A binder for this site had to solve two chemical problems at once: pairing with the polar backbone of an exposed strand, and covering the largely nonpolar surface of the helix beside it. The target was the UPF0235 protein Acel_0486 from Acidothermus cellulolyticus, and the binder was a nanobody. All structures and outcomes here were computed by structure prediction, and none was tested experimentally.

Target sequence: MRLVIHVRPGSSRATVGGSHNGALIVAVREPAEHGRATDAALAAVAQAFGVPKSQVRLVSGATSRRKIIDVIDGDPVRLAELLAR

Starting nanobody: EVQLVESGGGLVQPGGSLRLSCAASGRTSSIYAMAWFRQAPGQEREFVAGINLKDGSTLYADSVRGRFTNSRDNSKNTLYLQMNSLRAEDTAVYYCAAQNLEVDVIIPEPLVYVYWGQGTLVTVSS

Computed backbone of the complex, before any changes:
């Protein structure tokens, strides 16, 4: 399952949920530097979908808050639940 | 802002055919998928058929597979539902819906659809 996420770096808590301009919101504590926020976002998505971290991959947007990711075996019903938060 | 207007509902005999249309207007470039839902009296709104506007892939509910077909015209502003071999249990108000989520799968859950038409009634009765 390929989707767009909106990453919010430097947040007080790590959360996954809600939407922004057609993208799933992923808030992480890590700053937007040297790929730290990106790595944290992929891990947070993996945890939110209940899949191994290795099944969440960055497709594009390494230097952008708006990223395309692939969630291998991601559940569309779970995605709908996360978007409703 | 997107507006959806359904048309083509009516009364039809069992075994008959009907074609529904959904005209989309406004910021249609923000839509990534469109779908048909239906609601019979006393029932929850159920997924019927969907289409991904980016790659043209389709998804059908098991109850309509092989009988209903989604299609769209070349302008990509109108979605059609061709309904064949209609049965009494297909009687419902049919809703067109659109979603702006950037995802490559069709989600058969009403809560992710942000734009809805007012519905068109299909009655299948002898």
């Amino acid at each position: 399952m390929r989707l767009v996420i909106h990453v919010r770096p430097g947040s007080s808590r790590a959360t996954v949920g809600g939407s922004h301009n057609g993208a799933l919101i992923v808030a992480v504590r890590e700053p937007a530097e040297h790929g730290r926020a990106t790595d944290a976002a992929l891990a947070a998505v993996a945890q939110a979908f209940g899949v191994p971290k290795s099944q969440v991959r960055l497709v594009s947007g390494a230097t952008s808050r708006r990223k395309i990711i692939d969630v291998i075996d991601g559940d569309p019903v779970r995605l709908a639940e996360l978007l409703a938060r | 802002e997107v507006q959806l207007v359904e048309s083509g509902g009516g009364l039809v005999q069992p075994g008959g055919s009907l074609r529904l249309s959904c005209a989309a207007s406004g910021r249609t470039s923000s839509i990534y998928a469109m779908a048909w839902f239906r609601q019979a009296p006393g029932q929850e709104r159920e997924f019927v058929a969907g289409i991904n506007l980016k790659d043209g892939s389709t998804l059908y509910a098991d109850s309509v597979r092989g009988r209903f077909t989604n299609s769209r015209d070349n302008s990509k502003n109108t979605l059609y539902l061709q309904m064949n071999s209609l049965r009494a249990e297909d009687t419902a108000v049919y809703y067109c819906a659109a979603q702006n989520l950037e995802v490559d799968v069709i989600i058969p859950e009403p809560l992710v659809y942000v734009y809805w038409g007012q519905g068109t009634l299909v009655t299948v009765s002898s």

Numbering runs sequentially along each chain, without an antibody scheme. Initially, the binder's CDR3 loop paired with the target's strand at Arg2 and Val4, then crossed the helix running from Pro76 to Ala84. All edits were to the binder, in CDR3 unless noted, and each variant was compared with the baseline, the best design so far.

## Variant 1: L101Y/V103I/V112D

Leu101 lay against target Leu79 and Leu83, Val103 against Met1, Leu3 and Leu79, and Val112 against Ala80. Edited this way, the binder was predicted to bind far less strongly. No reliable pose emerged. A charge beside Ala80 or crowding at position 103 could have been responsible.

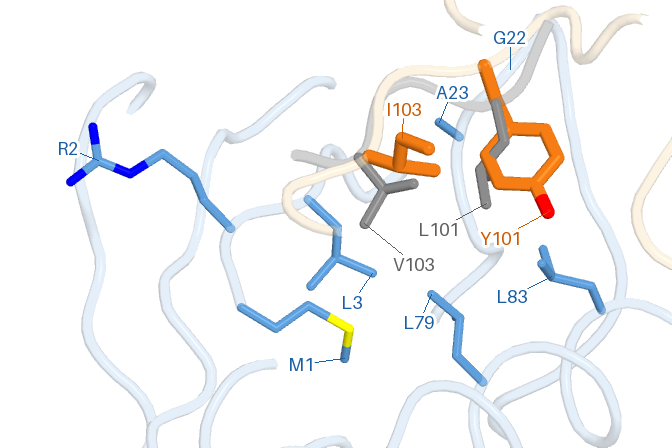
L101Y/V103I overlaid on the baseline pose near Met1, Leu3, Leu79 and Leu83, with old side chains gray, new ones orange and target residues blue. Dashes in these pictures mark polar contacts in a single prediction; the text follows the consensus of the predictions, so the two can differ.

## Variant 2: I106V

Ile106 had no lasting contact with the target. Predicted binding stayed about level with the baseline. Valine made no steady contact either, so the missing methyl group probably mattered little. The edit was not kept.

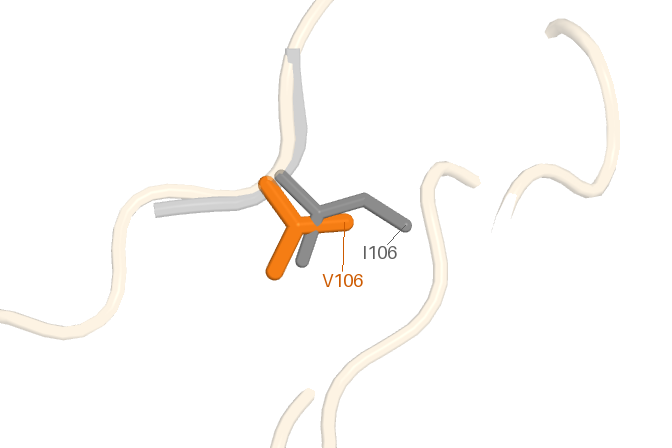
I106V, with no target residue close enough to draw.

## Variant 3: L101Y/E109Q/L111Q

Leu101 touched target Leu79 and Leu83, Glu109 rested on Ala80, and Leu111 grazed Ala84. With these edits introduced, predicted affinity rose, and this became the baseline.

Tyr101 kept both leucine contacts, reached target Gly22, Ala23 and Leu24, and hydrogen-bonded to the backbone of Val4 and Leu24. Gln109 stayed on Ala80, while Gln111 made no steady contact. Tyrosine's larger ring and polar tip plausibly helped, though its effect was not isolated.

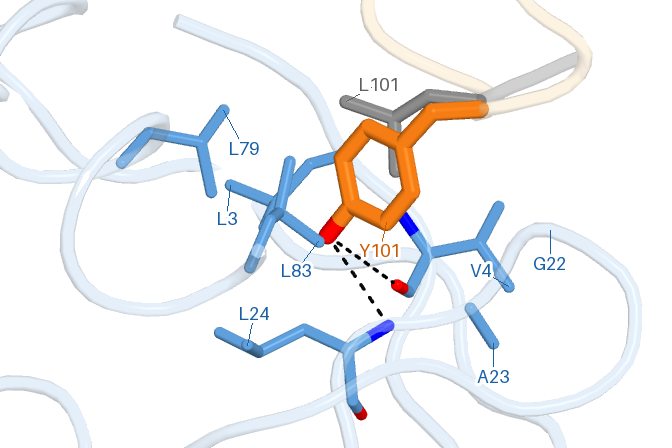
L101Y beside target Val4, Gly22, Leu24, Leu79 and Leu83.

## Variant 4: Y101F/V103L/D104Y

Tyr101 and Val103 held the contacts just described, and Asp104 hydrogen-bonded to the backbone of target Arg2. The edited binder was expected to bind much more weakly.

Phe101, lacking a hydroxyl, lost the hydrogen bonds and touched only Ser19 and Leu83. Leu103 lost Met1. Tyr104 reached Ile68 but kept only main-chain bonding to Arg2. Several helix contacts also disappeared, suggesting that the loop sat less well.

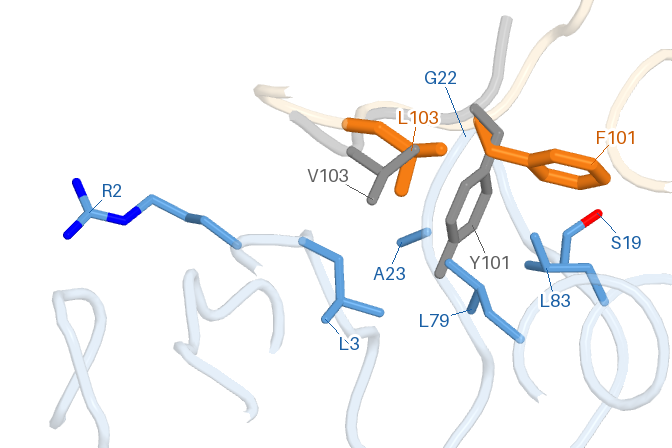
Y101F/V103L near target Leu3, Ser19, Leu79 and Leu83.

## Variant 5: N100R/Q109V/Q111L

Asn100 brushed target Gly22, Gln109 lay on Ala80, and Gln111 had no steady partner. Computed binding went up, and all three edits were carried forward.

Val109 packed against Val77 and Leu111 against Ala84, while Arg100 still only brushed Gly22. Nonpolar side chains probably suited this helix face better than amides, even though binder Ile107 lost Leu79.

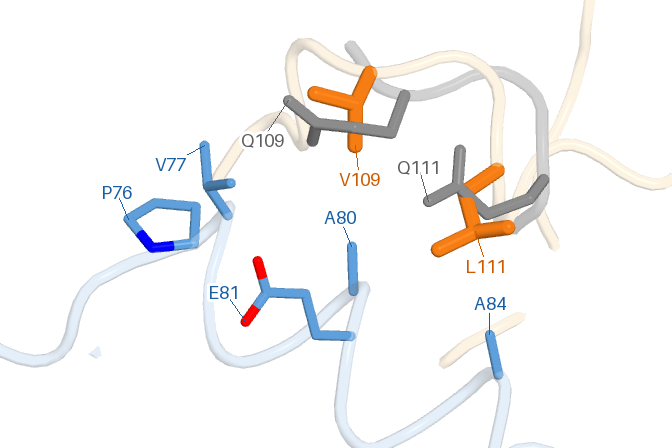
Q109V/Q111L along target Val77, Ala80 and Ala84.

## Variant 6: E102V

Glu102 made main-chain hydrogen bonds with target Val4 and Gly22, and a salt bridge with Arg66. With valine introduced, predicted affinity fell sharply.

The pose shifted: Val102 touched only Met1, binder Tyr101 took over the pairing with Val4, and Val103 lost its nonpolar partners. This single edit suggested that the salt bridge helped hold the loop in register.

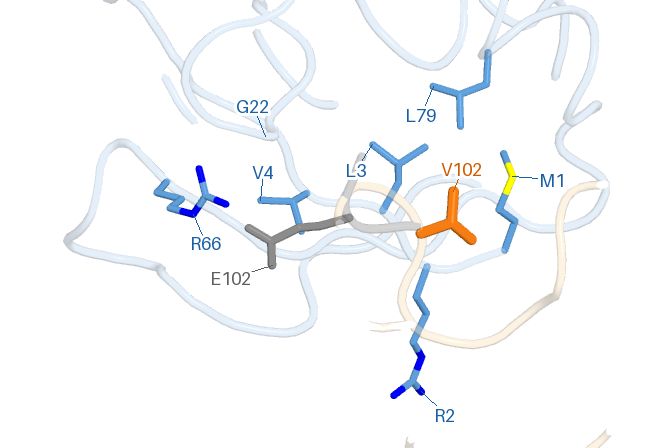
E102V near target Met1, Val4, Gly22 and Arg66.

## Variant 7: V103L/L111I

Val103 sat among target Met1, Leu3 and Leu79, and Leu111 on Ala84. This pair of edits was predicted to make binding far weaker.

Ile111 kept Ala84, but Leu103 again lost Met1. Binder Val109 and Val112 lost Val77 and Leu83 respectively, although Ile107 regained Leu79. The longer leucine may have fitted poorly between strand and helix.

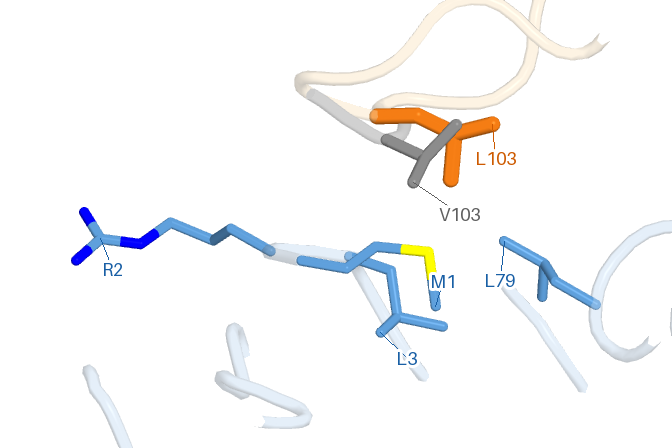
V103L among target Met1, Leu3 and Leu79.

## Variant 8: D104N

Asp104 touched target Met1 and Arg2 and hydrogen-bonded to the Arg2 backbone. Modelled binding was essentially flat, and the baseline stood. Asn104 lost Met1 but preserved the hydrogen bonds, suggesting that a short polar side chain mattered more than its charge.

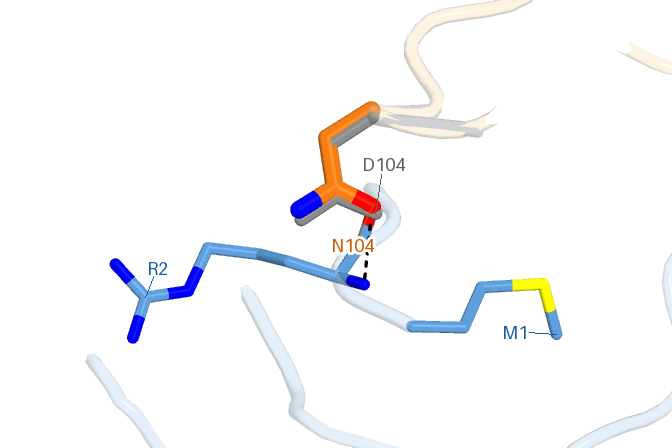
D104N beside target Met1 and Arg2.

## Variant 9: R100N/V103L/V105K

Arg100 grazed target Gly22, Val103 touched Met1, Leu3 and Leu79, and Val105 bridged Met1 and Pro76. With these edits, predicted affinity dropped steeply.

Asn100 still grazed Gly22, but Leu103 lost Met1 and Lys105 lost Pro76. Poorer packing at either position could explain the drop.

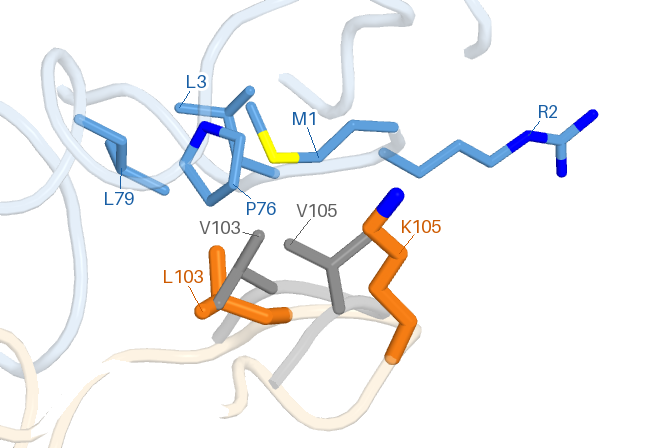
V103L/V105K near target Met1, Leu3, Pro76 and Leu79.

## Variant 10: P108V/V112Y

Pro108 lightly touched target Pro76 and Val77, while Val112 packed against Ala80 and Leu83. The edited binder was expected to bind far less strongly, and no dependable pose was found. Removing proline may have loosened the loop, or tyrosine may have crowded the helix.

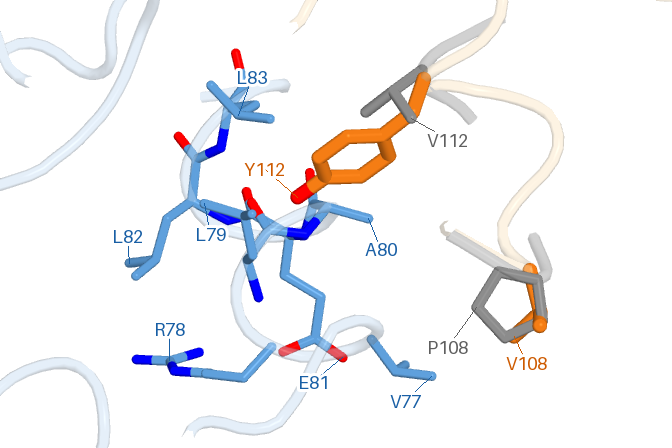
P108V/V112Y overlaid on the baseline pose near target Val77, Ala80 and Leu83.

## Variant 11: Y101P/E102K/V105I

In this baseline, Tyr101 packed against target Ser19, Gly22 and Leu83, without its earlier hydrogen bonds. Glu102 paired with Arg66, and Val105 touched Met1 and Pro76. Predicted binding went far down, leaving no trustworthy pose. Lysine would be expected to repel Arg66, and proline could have distorted the neighboring strand pairing.

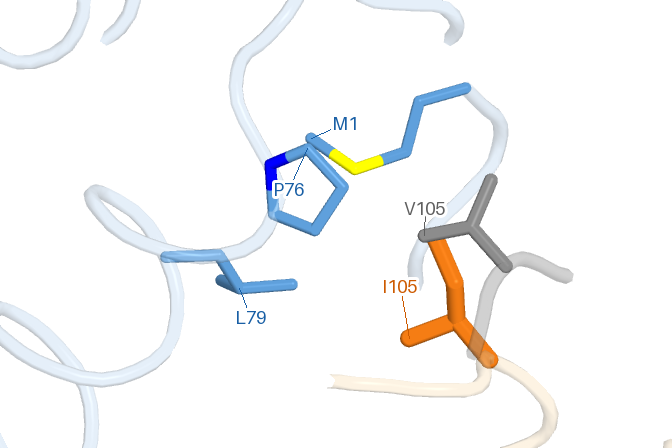
V105I overlaid on the baseline pose beside target Met1, Pro76 and Leu79.

## Variant 12: D55S

Binder Asp55, in CDR2, had no steady target contact. With serine introduced, computed affinity rose, and the edit joined the baseline. Ser55 had no steady contact either, and Asp104 lost its touch on target Met1, so the contacts did not explain the gain.

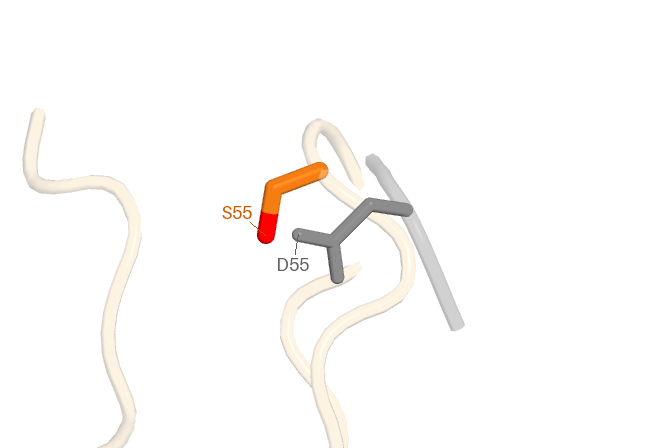
D55S, with no target residue within drawing range.

## Variant 13: E102S/D104P/L111V

Glu102 and Asp104 bonded to the target's strand, and Leu111 covered Ala80 and Ala84. These edits were predicted to weaken binding greatly, and the pose could not be placed reliably. Serine cannot form the Arg66 salt bridge and proline lacks a backbone NH, so strand pairing probably suffered.

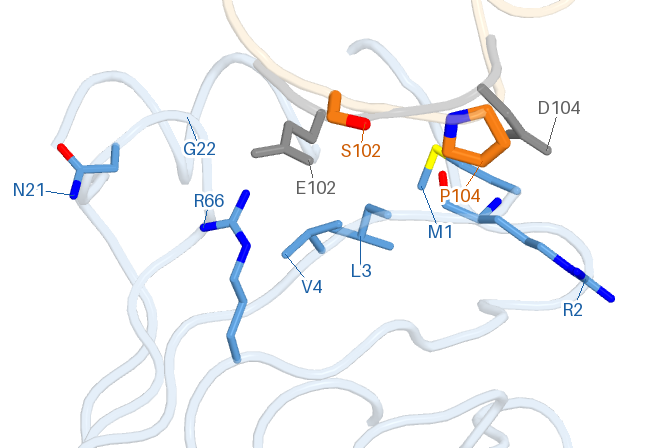
E102S/D104P overlaid on the baseline pose near target Arg2, Val4 and Arg66.

## Variant 14: Y101F/V103I/I106L

Tyr101 touched target Ser19, Gly22 and Leu83, Val103 touched Met1, Leu3 and Leu79, and Ile106 skimmed Pro76. Modelled binding was far below the baseline.

Phe101 kept the same partners and Leu106 had no steady one. Ile103 retained only Leu79, and the loop lost its contacts with Val77. Even one added carbon at position 103 may have been too much, though every enlargement there came with other edits.

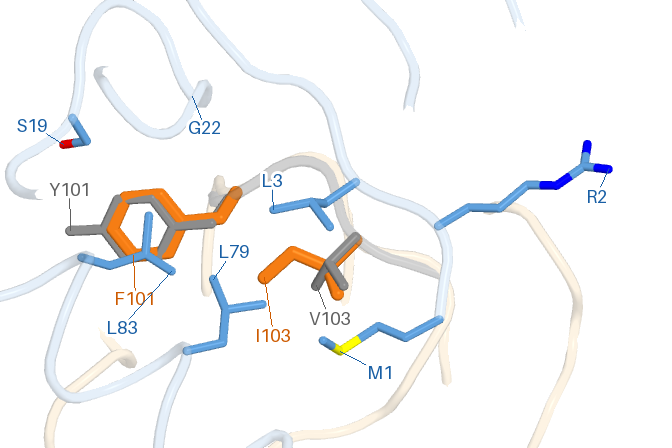
Y101F/V103I near target Met1, Leu3, Leu79 and Leu83.

## Variant 15: Q99N/L111Y

Gln99 had no steady partner, and Leu111 lay on target Ala80 and Ala84. With these edits introduced, predicted affinity rose, and both were kept.

Asn99 stayed off the interface, while Tyr111 covered the same alanines. Binder Ile107 gained Leu79 and Ala80, though Val112 lost Leu83. The small alanines plausibly left a flat surface suited to an aromatic ring.

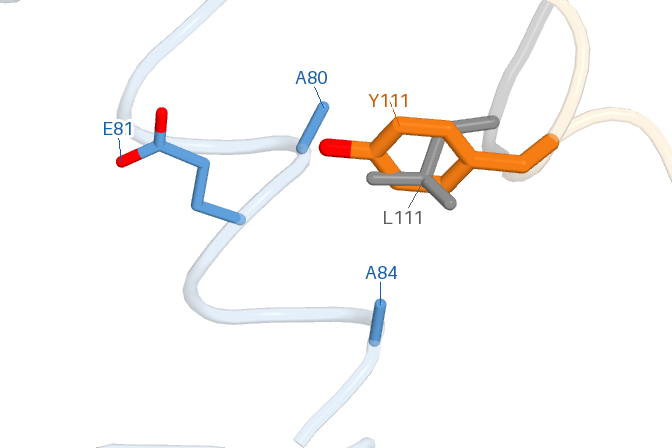
L111Y beside target Ala80, Glu81 and Ala84.

## Variant 16: V109Y/Y111T/V112I

Val109 touched target Val77 and Ala80, Tyr111 covered Ala80 and Ala84, and Val112 met Ala80. The edited binder was expected to bind much less strongly.

Ile112 kept Ala80, but Tyr109 retained only Val77, and Thr111 lost steady contact. Binder Ile107 also left Ala80. Thinner coverage of the helix was a likely cause.

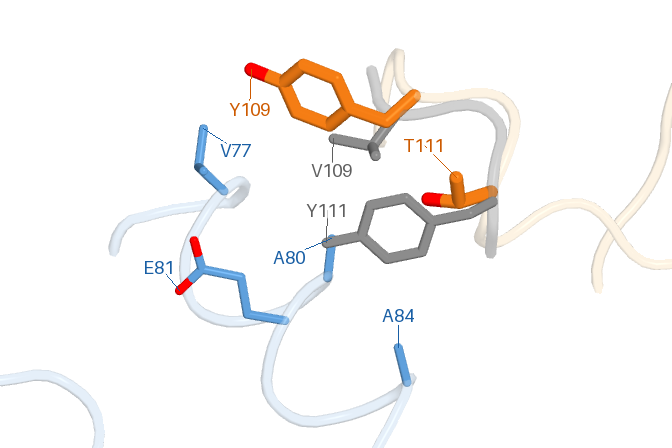
V109Y/Y111T along target Val77, Ala80 and Ala84.

## Variant 17: R100K/D104L/I107D

Arg100 brushed target Gly22, Asp104 bonded to Arg2, and Ile107 packed against Leu79 and Ala80. Computed binding went far down, with no credible pose. Leucine's side chain cannot hydrogen-bond, and aspartate would put a charge on nonpolar helix, so either may have contributed.

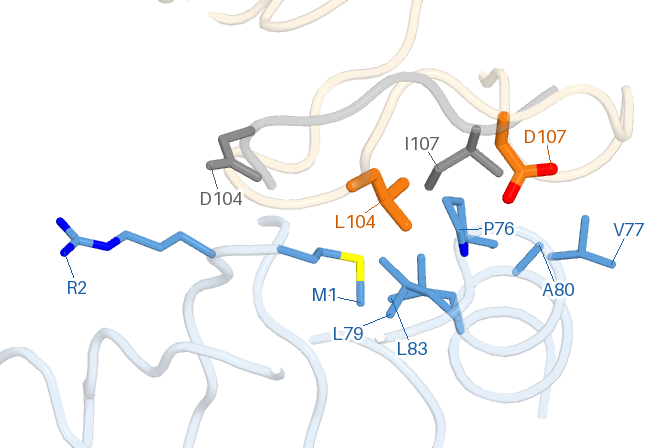
D104L/I107D overlaid on the baseline pose near target Arg2, Leu79 and Ala80.

## Variant 18: D104Y/Y111P

Asp104 bonded to target Arg2, and Tyr111 lay over Ala80 and Ala84. With these edits, predicted affinity fell.

Tyr104 kept main-chain pairing but lost the side-chain hydrogen bond, Pro111 had no steady contact, and binder Val103 lost Met1. Both strand and helix seemed less well engaged.

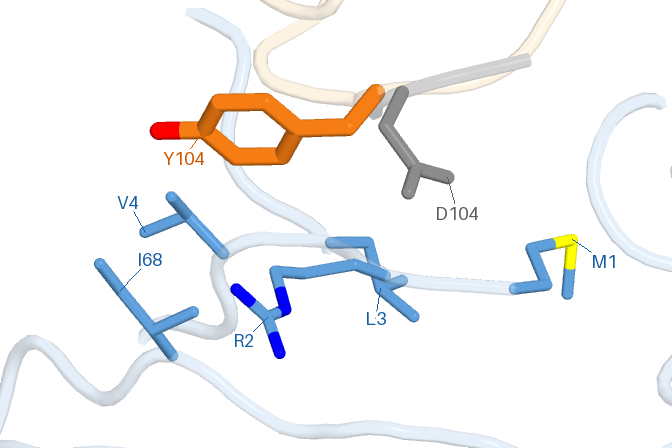
D104Y near target Met1, Arg2 and Val4.

## What the target asked of a binder

Variant 15 was the best design overall. It differed from the start by D55S/Q99N/N100R/L101Y/E109V/L111Y and was predicted to bind far more strongly, with a confidently modelled interface.

Final nanobody: EVQLVESGGGLVQPGGSLRLSCAASGRTSSIYAMAWFRQAPGQEREFVAGINLKSGSTLYADSVRGRFTNSRDNSKNTLYLQMNSLRAEDTAVYYCAANRYEVDVIIPVPYVYVYWGQGTLVTVSS

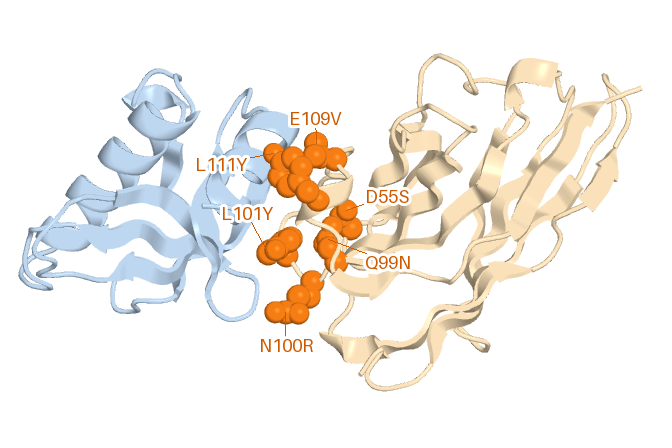
The final complex, with the target pale blue, the binder pale orange and side chains changed from the start as orange spheres.

Along the strand, the predictions favored glutamate at binder position 102, facing target Arg66, and aspartate or asparagine at 104, bonding to the Arg2 backbone. Between them, a compact Val103 fitted against Met1, Leu3 and Leu79. Tyr101 spanned Ser19, Gly22 and Leu83.

Along the helix, they favored nonpolar coverage: Val105 on Pro76, Ile107 on Leu79 and Ala80, Val109 on Val77 and Ala80, Val112 on Ala80, and Tyr111 over Ala80 and Ala84.

The clearest thing to avoid was replacing Glu102. On evidence from combined edits only, the predictions also disfavored enlarging Val103, bulky residues at 104, prolines in the strand-pairing segment, small residues at 111, and charges at 105, 107 or 112.